Student: The target is a lipocalin-like domain-containing protein from Cytophagales, possibly just one domain of it: MNLIGNWQKTTDSECGKKYPAAIQFKANGLYEAQGDPKAAVHPTWDVGTFKLKHDTVSLSTSNDAVIDYQASEEAGTLTFRDPEGCTVAYRRL

The starting design is a minibinder: NMRKRIAERLRRIARAIYYYLKRKLRRELRRLGVPPDVQEAILDALQIPYLSIRRAIFKYENQ

Modelled complex:
């Protein structure tokens, strides 16, 4: 699973609305949410560090809490499951 | 508590400044015709001071 690159959210769930419409994972170990100036006021993911270990992605969130997400990639779709059980999916751009 | 409320306010301010600077700098880089890969490298450099400020706010909140 390779996170590096730009991703566009494909899911429209109520619980997933708190996750950004677009996100970039960078080779320097940082990620950034993109294209949502309003989300920049109250985002869960805005700018932070990430670490991938097997199928767990650890993100440093907007208040510097580190949260572990379960991640999988199937058929060009990257899916995250948060600790509350919410699933959000992204397609590589 | 008072520290949590102050920290949340400071986070909003820091985030607003970061995105304001990023937007202004991106506009100028495009206007000047800077190559896209150089634009992204310069804009990525803004993340470092932003995260440093955010870490200081986190330490304040949790002391």
């Amino acid at each position: 699973m390779n996170l590096i690159g730009n991703w566009q959210k494909t899911t429209d769930s109520e619980c997933g609305k708190k996750y950004p419409a677009a996100i970039q994972f960078k080779a320097n170990g940082l990620y950034e949410a993109q294209g949502d100036p309003k989300a920049a006021v109250h985002p869960t993911w805005d700018v932070g560090t990430f670490k991938l270990k097997h199928d767990t992605v650890s993100l440093s969130t907007s208040n510097d809490a580190v949260i572990d997400y379960q991640a999988s990639e199937e058929a060009g779709t990257l899916t995250f499951r948060d600790p509350e059980g919410c699933t959000v999916a992204y397609r590589r751009l | 508590n008072m520290r949590k409320r102050i920290a949340e306010r400071l986070r909003r301010i820091a985030r607003a400044i970061y995105y304001y600077l990023k937007r202004k700098l991106r506009r100028e880089l495009r206007r000047l015709g800077v190559p896209p890969d150089v634009q992204e490298a310069i804009l990525d450099a803004l993340q470092i001071p932003y995260l440093s400020i955010r870490r200081a706010i986190f330490k304040y909140e949790n002391q």

How does it sit?

Tutor: Two helices lie against the target's strands and loops. From the second, Arg54 forms salt bridges with target Asp46 and Asp64 and hydrogen-bonds to nearby backbone. Binder Tyr18, Gln47, Tyr50 and Leu51 gather around target Val47. All structures and binding effects here are model predictions, not experimental findings.

Student: The first mutant has R12M and L51F. Arg12 grazes target Val41, and Leu51 rests on target Leu30 and Val47. What's the verdict?

Tutor: Unfavourable, with weaker predicted binding. No reliable pose emerges. Phenylalanine may be too bulky there, though R12M could also be responsible. The starting design remains the parent, our best so far.

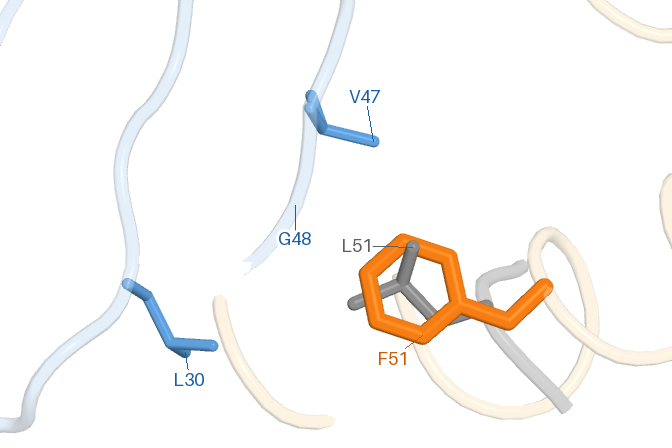
L51F beside target Leu30, Val47 and Gly48, with the old side chain gray, the new one orange and target residues blue. Each close-up shows one of several predicted models, with close polar atoms joined by dashes; some don't hold up in repeat predictions, and the text doesn't count them.

Student: Gln47 hydrogen-bonds to target Lys26 and Glu32, and Phe58 leans on target Asp64. What do Q47E and F58L do to affinity?

Tutor: They lower it, by prediction. Glu47 makes a salt bridge with target Lys26 but sits near negative Glu32, while Leu58 hardly reaches the target. Repulsion and lost packing may both contribute.

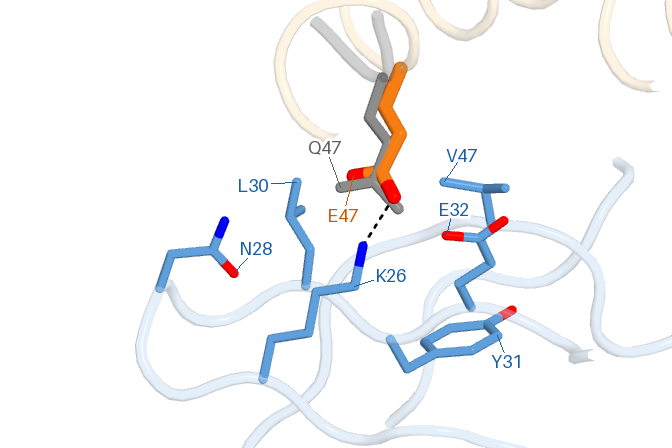
Q47E among target Lys26, Leu30, Glu32 and Val47.

Student: I'd welcome your opinion on whether F58R with K59E pushes affinity up or down. Phe58 touches target Asp64; Lys59 has no lasting partner.

Tutor: Neither direction, the model suggests, so the parent stays. Arg58 lies against target Asp64 and Ala65 and hydrogen-bonds to Asn63's backbone, while Glu59 stays free. Binder Arg15 loses its salt bridge to target Asp46, perhaps offsetting any gain.

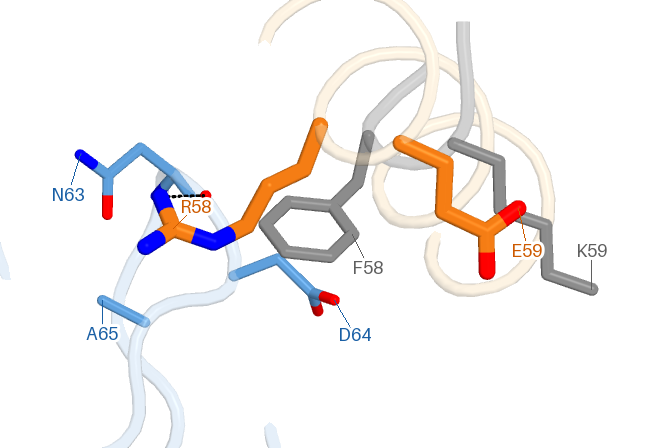
F58R and K59E near target Asn63, Asp64 and Ala65.

Student: What's the verdict on Y18F with R54Q? Tyr18 hydrogen-bonds to target Glu32, and Arg54 bridges target Asp46 and Asp64.

Tutor: Very unfavourable: predicted binding is far weaker, without a dependable pose. Glutamine lacks the charge and reach to link those aspartates, a likely cause, although the tyrosine's hydroxyl goes too.

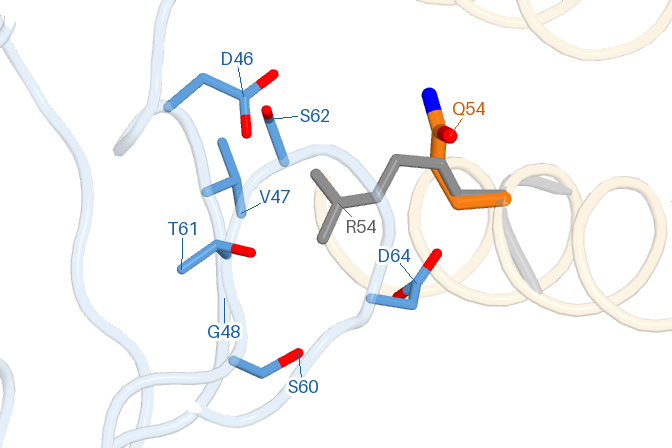
R54Q near target Asp46, Ser62 and Asp64, with the mutant laid onto the parent's pose.

Student: Ala14 makes no persistent target contact, and Phe58 rests on target Asp64. What do A14L and F58R do to affinity?

Tutor: They raise predicted affinity greatly, and this becomes the parent. Arg58 covers target Asp64 and Ala65. Binder Arg15 now hydrogen-bonds to target Ser62's backbone and, with Tyr19, meets target His42. Leu14 stays off the target but might steady the helices. Since F58R with K59E was neutral, arginine can't simply take the credit.

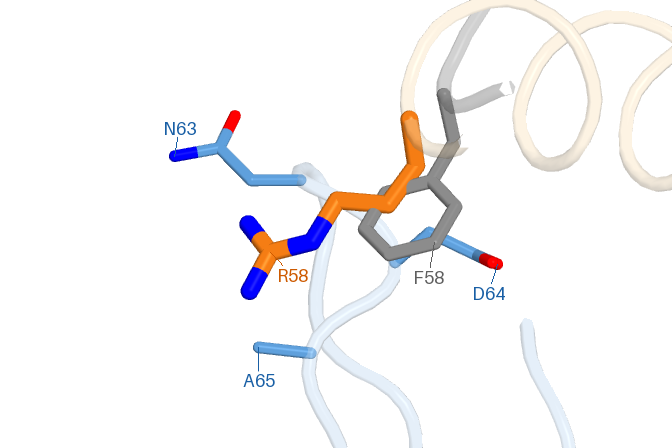
F58R beside target Asn63, Asp64 and Ala65.

Student: Do Q47E and R58K push affinity up or down? Gln47 bonds to target Lys26 and Glu32; Arg58 touches target Asp64 and Ala65.

Tutor: Neither, as modelled, so we keep the parent. Glu47 again pairs with target Lys26 while facing Glu32, effects that may cancel. Lys58 still touches target Asp64 and preserves the positive charge.

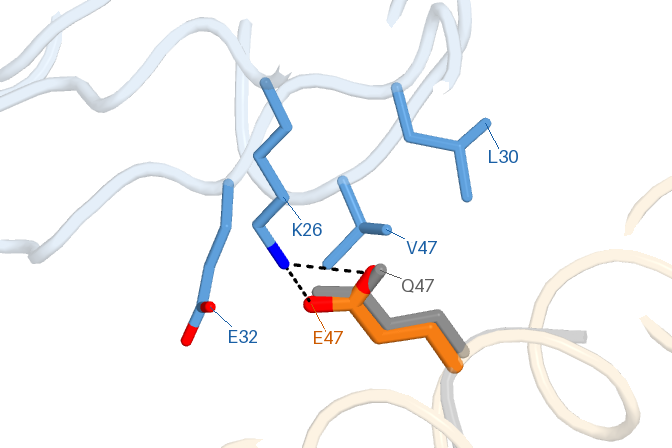
Q47E with target Lys26, Leu30, Glu32 and Val47.

Student: Tyr50 hydrogen-bonds to target Asp46, and Leu51 covers target Val47 and Gly48. What's the verdict on Y50L with L51N?

Tutor: Strongly unfavourable in the prediction. Leu50 only brushes target Val47, Asn51 has no stable contact, and the binder shifts. Losing the hydrogen bond and hydrophobic cover together probably loosens the interface's centre.

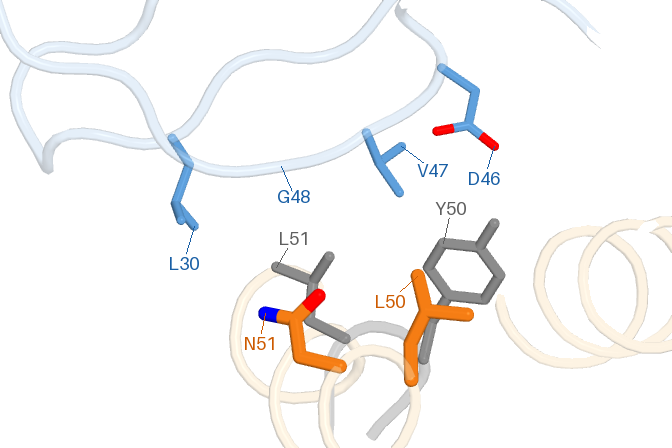
Y50L and L51N near target Leu30, Asp46, Val47 and Gly48.

Student: What do R15L and Y50F do to affinity? Arg15 touches target His42 and bonds to Ser62's backbone; Tyr50 bonds to target Asp46.

Tutor: They lower computed affinity sharply. Leu15 settles against target His42, Pro43 and Asp46, and Phe50 keeps the ring's contacts, but neither side chain can hydrogen-bond. Packing alone seems insufficient, though either loss could dominate.

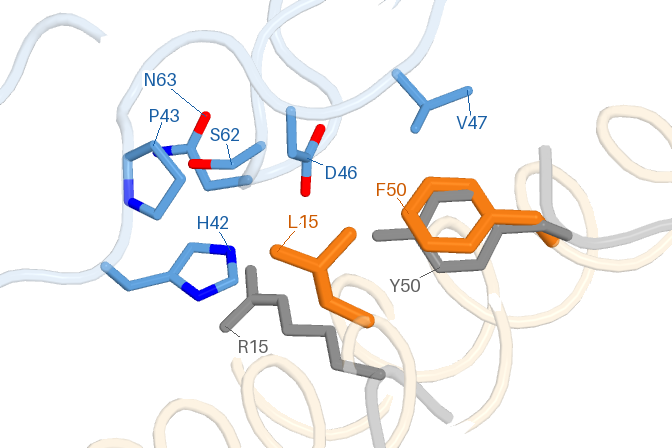
R15L and Y50F around target His42, Pro43, Asp46, Val47 and Ser62.

Student: Asp44 pairs with target Lys26 but lies near Glu32, and Leu51 sits on target Val47 and Gly48. Would D44L with L51I move affinity up or down?

Tutor: Neither way, the prediction suggests, and the parent stands. Ile51 keeps the same contacts, while Leu44 skims target Asn28 and Leu30. Dropping an attraction and a repulsion together may come out even.

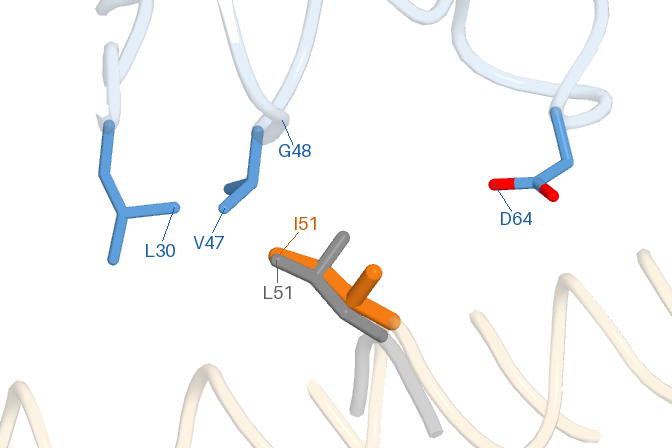
L51I beside target Leu30, Val47 and Gly48.

Student: What's the verdict on R11Q with R54Y? Arg11 leans on target Asn63, and Arg54 links target Asp46, Asp64 and Ser60.

Tutor: Unfavourable, with much weaker predicted binding and no trustworthy pose. A neutral ring probably can't replace arginine's charge and spread of hydrogen bonds, though R11Q may add to the damage.

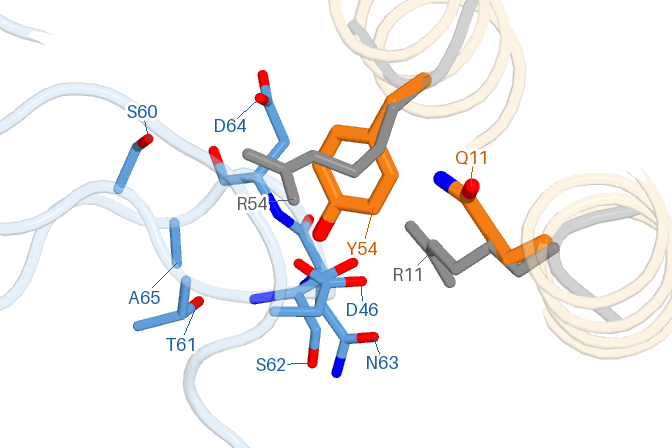
R54Y and R11Q near target Asp46, Asn63 and Asp64, with the mutant laid onto the parent's pose.

Student: Glu40 grazes target Gln24, and Arg58 covers target Asp64 and Ala65. What do E40L and R58L do to affinity?

Tutor: They cut predicted affinity heavily. Leu40 finds no partner, and Leu58 touches target Asn63 and Asp64. The binder shifts, and Arg15 loses target Ser62. Removing positive charge beside Asp64 is a plausible cause, but it isn't tested alone.

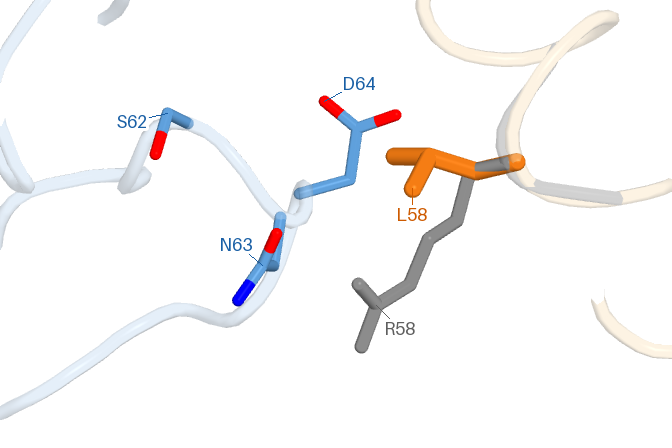
R58L near target Ser62, Asn63 and Asp64, with the parent laid onto the new pose.

Student: I'd like your opinion on Q47R with R54Q: up or down? Gln47 bonds to target Lys26 and Glu32, and Arg54 holds both target aspartates.

Tutor: Far down, by prediction. The binder moves, Arg47 lies on target Leu30 and Val47, and Gln54 scarcely reaches target His42 and Asp46. The vanished salt bridges are a likely reason, in keeping with the other replacements of Arg54.

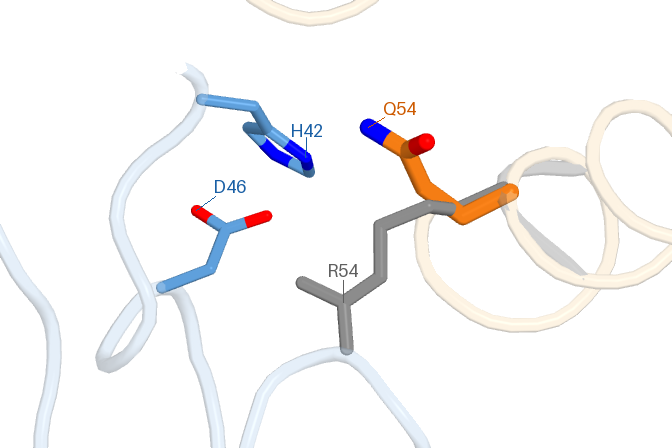
R54Q near target His42 and Asp46, with the parent laid onto the new pose.

Student: Tyr18 rests on target Val47 and Tyr19 on target His42. What's the verdict on Y18L with Y19H?

Tutor: Unfavourable, with weaker modelled binding. Neither new residue holds a contact, and binder Tyr50 loses its packing on target Asp46 and Val47. Larger rings may be needed to fill this space.

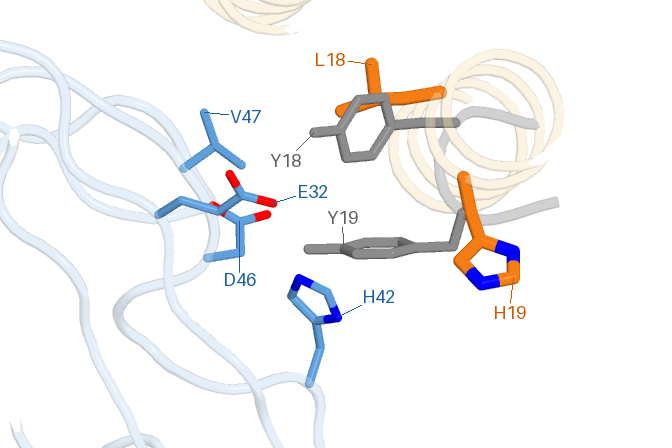
Y18L and Y19H near target Glu32, His42, Asp46 and Val47.

Student: What do R11M and Y19F do to affinity? Arg11 touches target Asn63, and Tyr19 target His42.

Tutor: They raise it in the model, giving a new parent. The binder repositions: Met11 meets target His42, Phe19 meets target Pro37, and Tyr18 regains its hydrogen bond to target Glu32. Both new side chains plausibly suit those rings, though their contributions can't be separated.

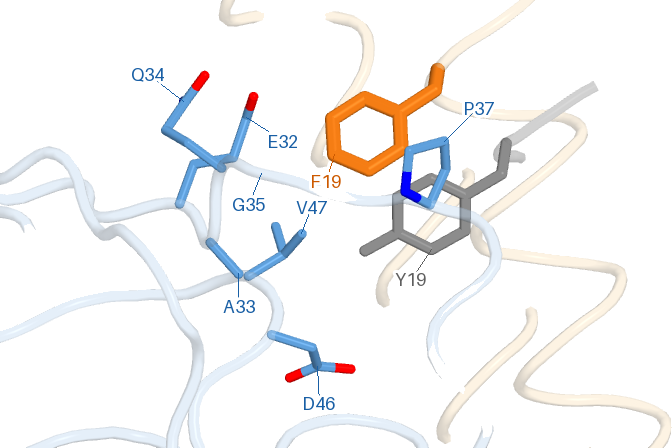
Y19F near target Glu32, Pro37, Asp46 and Val47.

Student: Tyr18 now bonds to target Glu32 and Tyr50 to target Asp46, both touching target Val47. Do Y18W and Y50K send affinity up or down?

Tutor: Steeply down, as computed. Trp18 makes no lasting contact, and Lys50 touches target Val47 without pairing with Asp46. Tyrosine's shape and hydroxyl may matter more here than extra bulk or opposite charge.

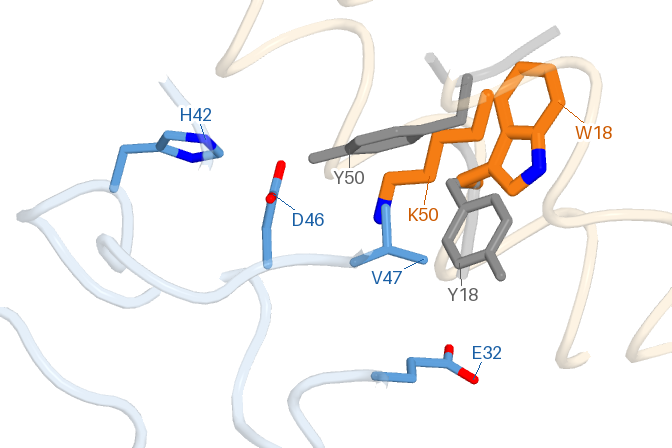
Y18W and Y50K near target Glu32, His42, Asp46 and Val47.

Student: What's the verdict on Q47R with R58Q? Gln47 touches target Leu30 and Val47 and bonds to Tyr31's backbone; Arg58 touches target Asn63 and bonds to Ser62's backbone.

Tutor: Very unfavourable for predicted binding. Arg47 retains only target Leu30. Gln58 keeps the backbone bond, but binder Arg54 loses its bonds to target Ser60 and Thr61. Crowding at binder position 47 or lost charge at 58 could explain it.

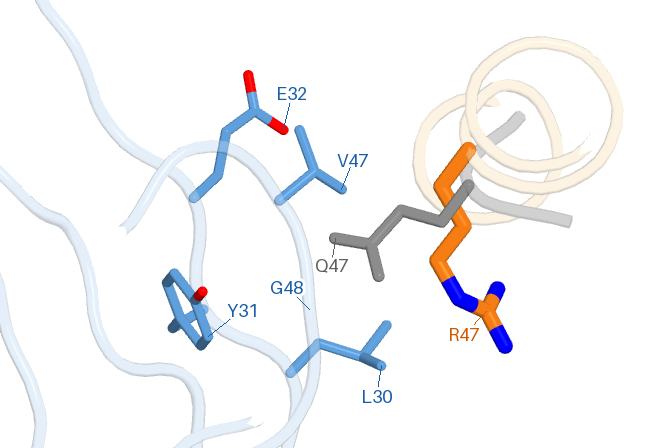
Q47R among target Leu30, Tyr31, Glu32 and Val47.

Student: Met11 rests on target His42, and Gln47 contacts target Leu30, Tyr31 and Val47. What do M11R and Q47A do to affinity?

Tutor: They raise predicted affinity, so both are kept. The binder shifts again, Arg11 returns to target Asn63, and Ala47 just brushes target Val47. Binder Arg15 bonds to target Ser62 and Asn63, and Phe19 reaches target His42. Alanine may leave room for better seating, though the restored arginine could also help.

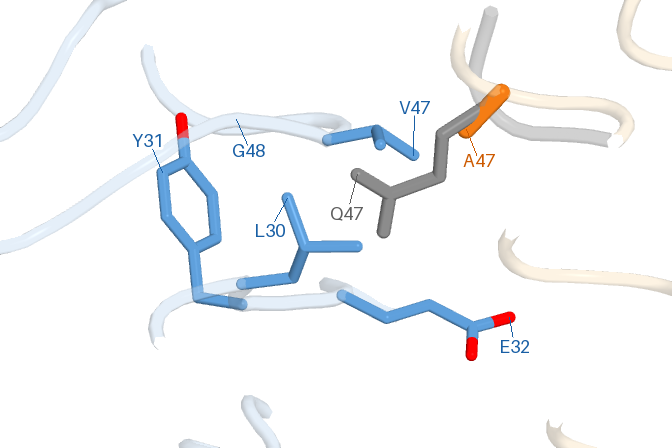
Q47A among target Leu30, Tyr31, Glu32 and Val47.

Student: Which design is best overall?

Tutor: That last mutant, carrying A14L, Y19F, Q47A and F58R. Its interface is confidently modelled, and its predicted binding is far better than the starting design's: NMRKRIAERLRRILRAIYFYLKRKLRRELRRLGVPPDVQEAILDALAIPYLSIRRAIRKYENQ

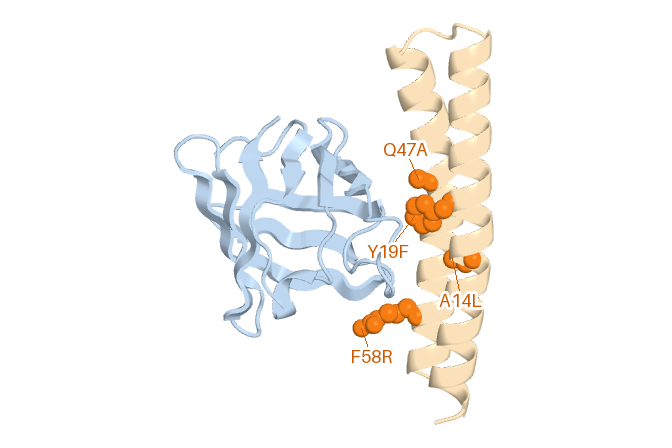
The final complex, with the target pale blue, the binder pale orange and side chains differing from the start as orange spheres.

Student: So what does this target want from a binder?

Tutor: The predictions favour positive, hydrogen-bonding side chains around its Asp46 and its Ser60 to Asp64 stretch. Binder Arg54 appears central, supported by Arg15, Arg55 and arginine or lysine at 58. They also favour binder Tyr50 bonding to target Asp46, leucine or isoleucine at 51 over target Val47 and Gly48, and Phe19 against target His42. Tyr18 is worth keeping, though it has no steady contact in the final pose.

At the edge, binder Lys22 and Arg26 pair with target Glu32, and binder Glu40 and Asp44 with target Lys26, although Asp44 seems replaceable. The best design has small alanine at 47 and leucine at 14, whose role the contacts don't explain.

Every mutant changed two residues, so individual effects remain inferences. Still, the predictions argue against replacing binder Arg54 or Tyr50, removing the positive charge at 58, putting arginine at 47, or making 51 aromatic or polar.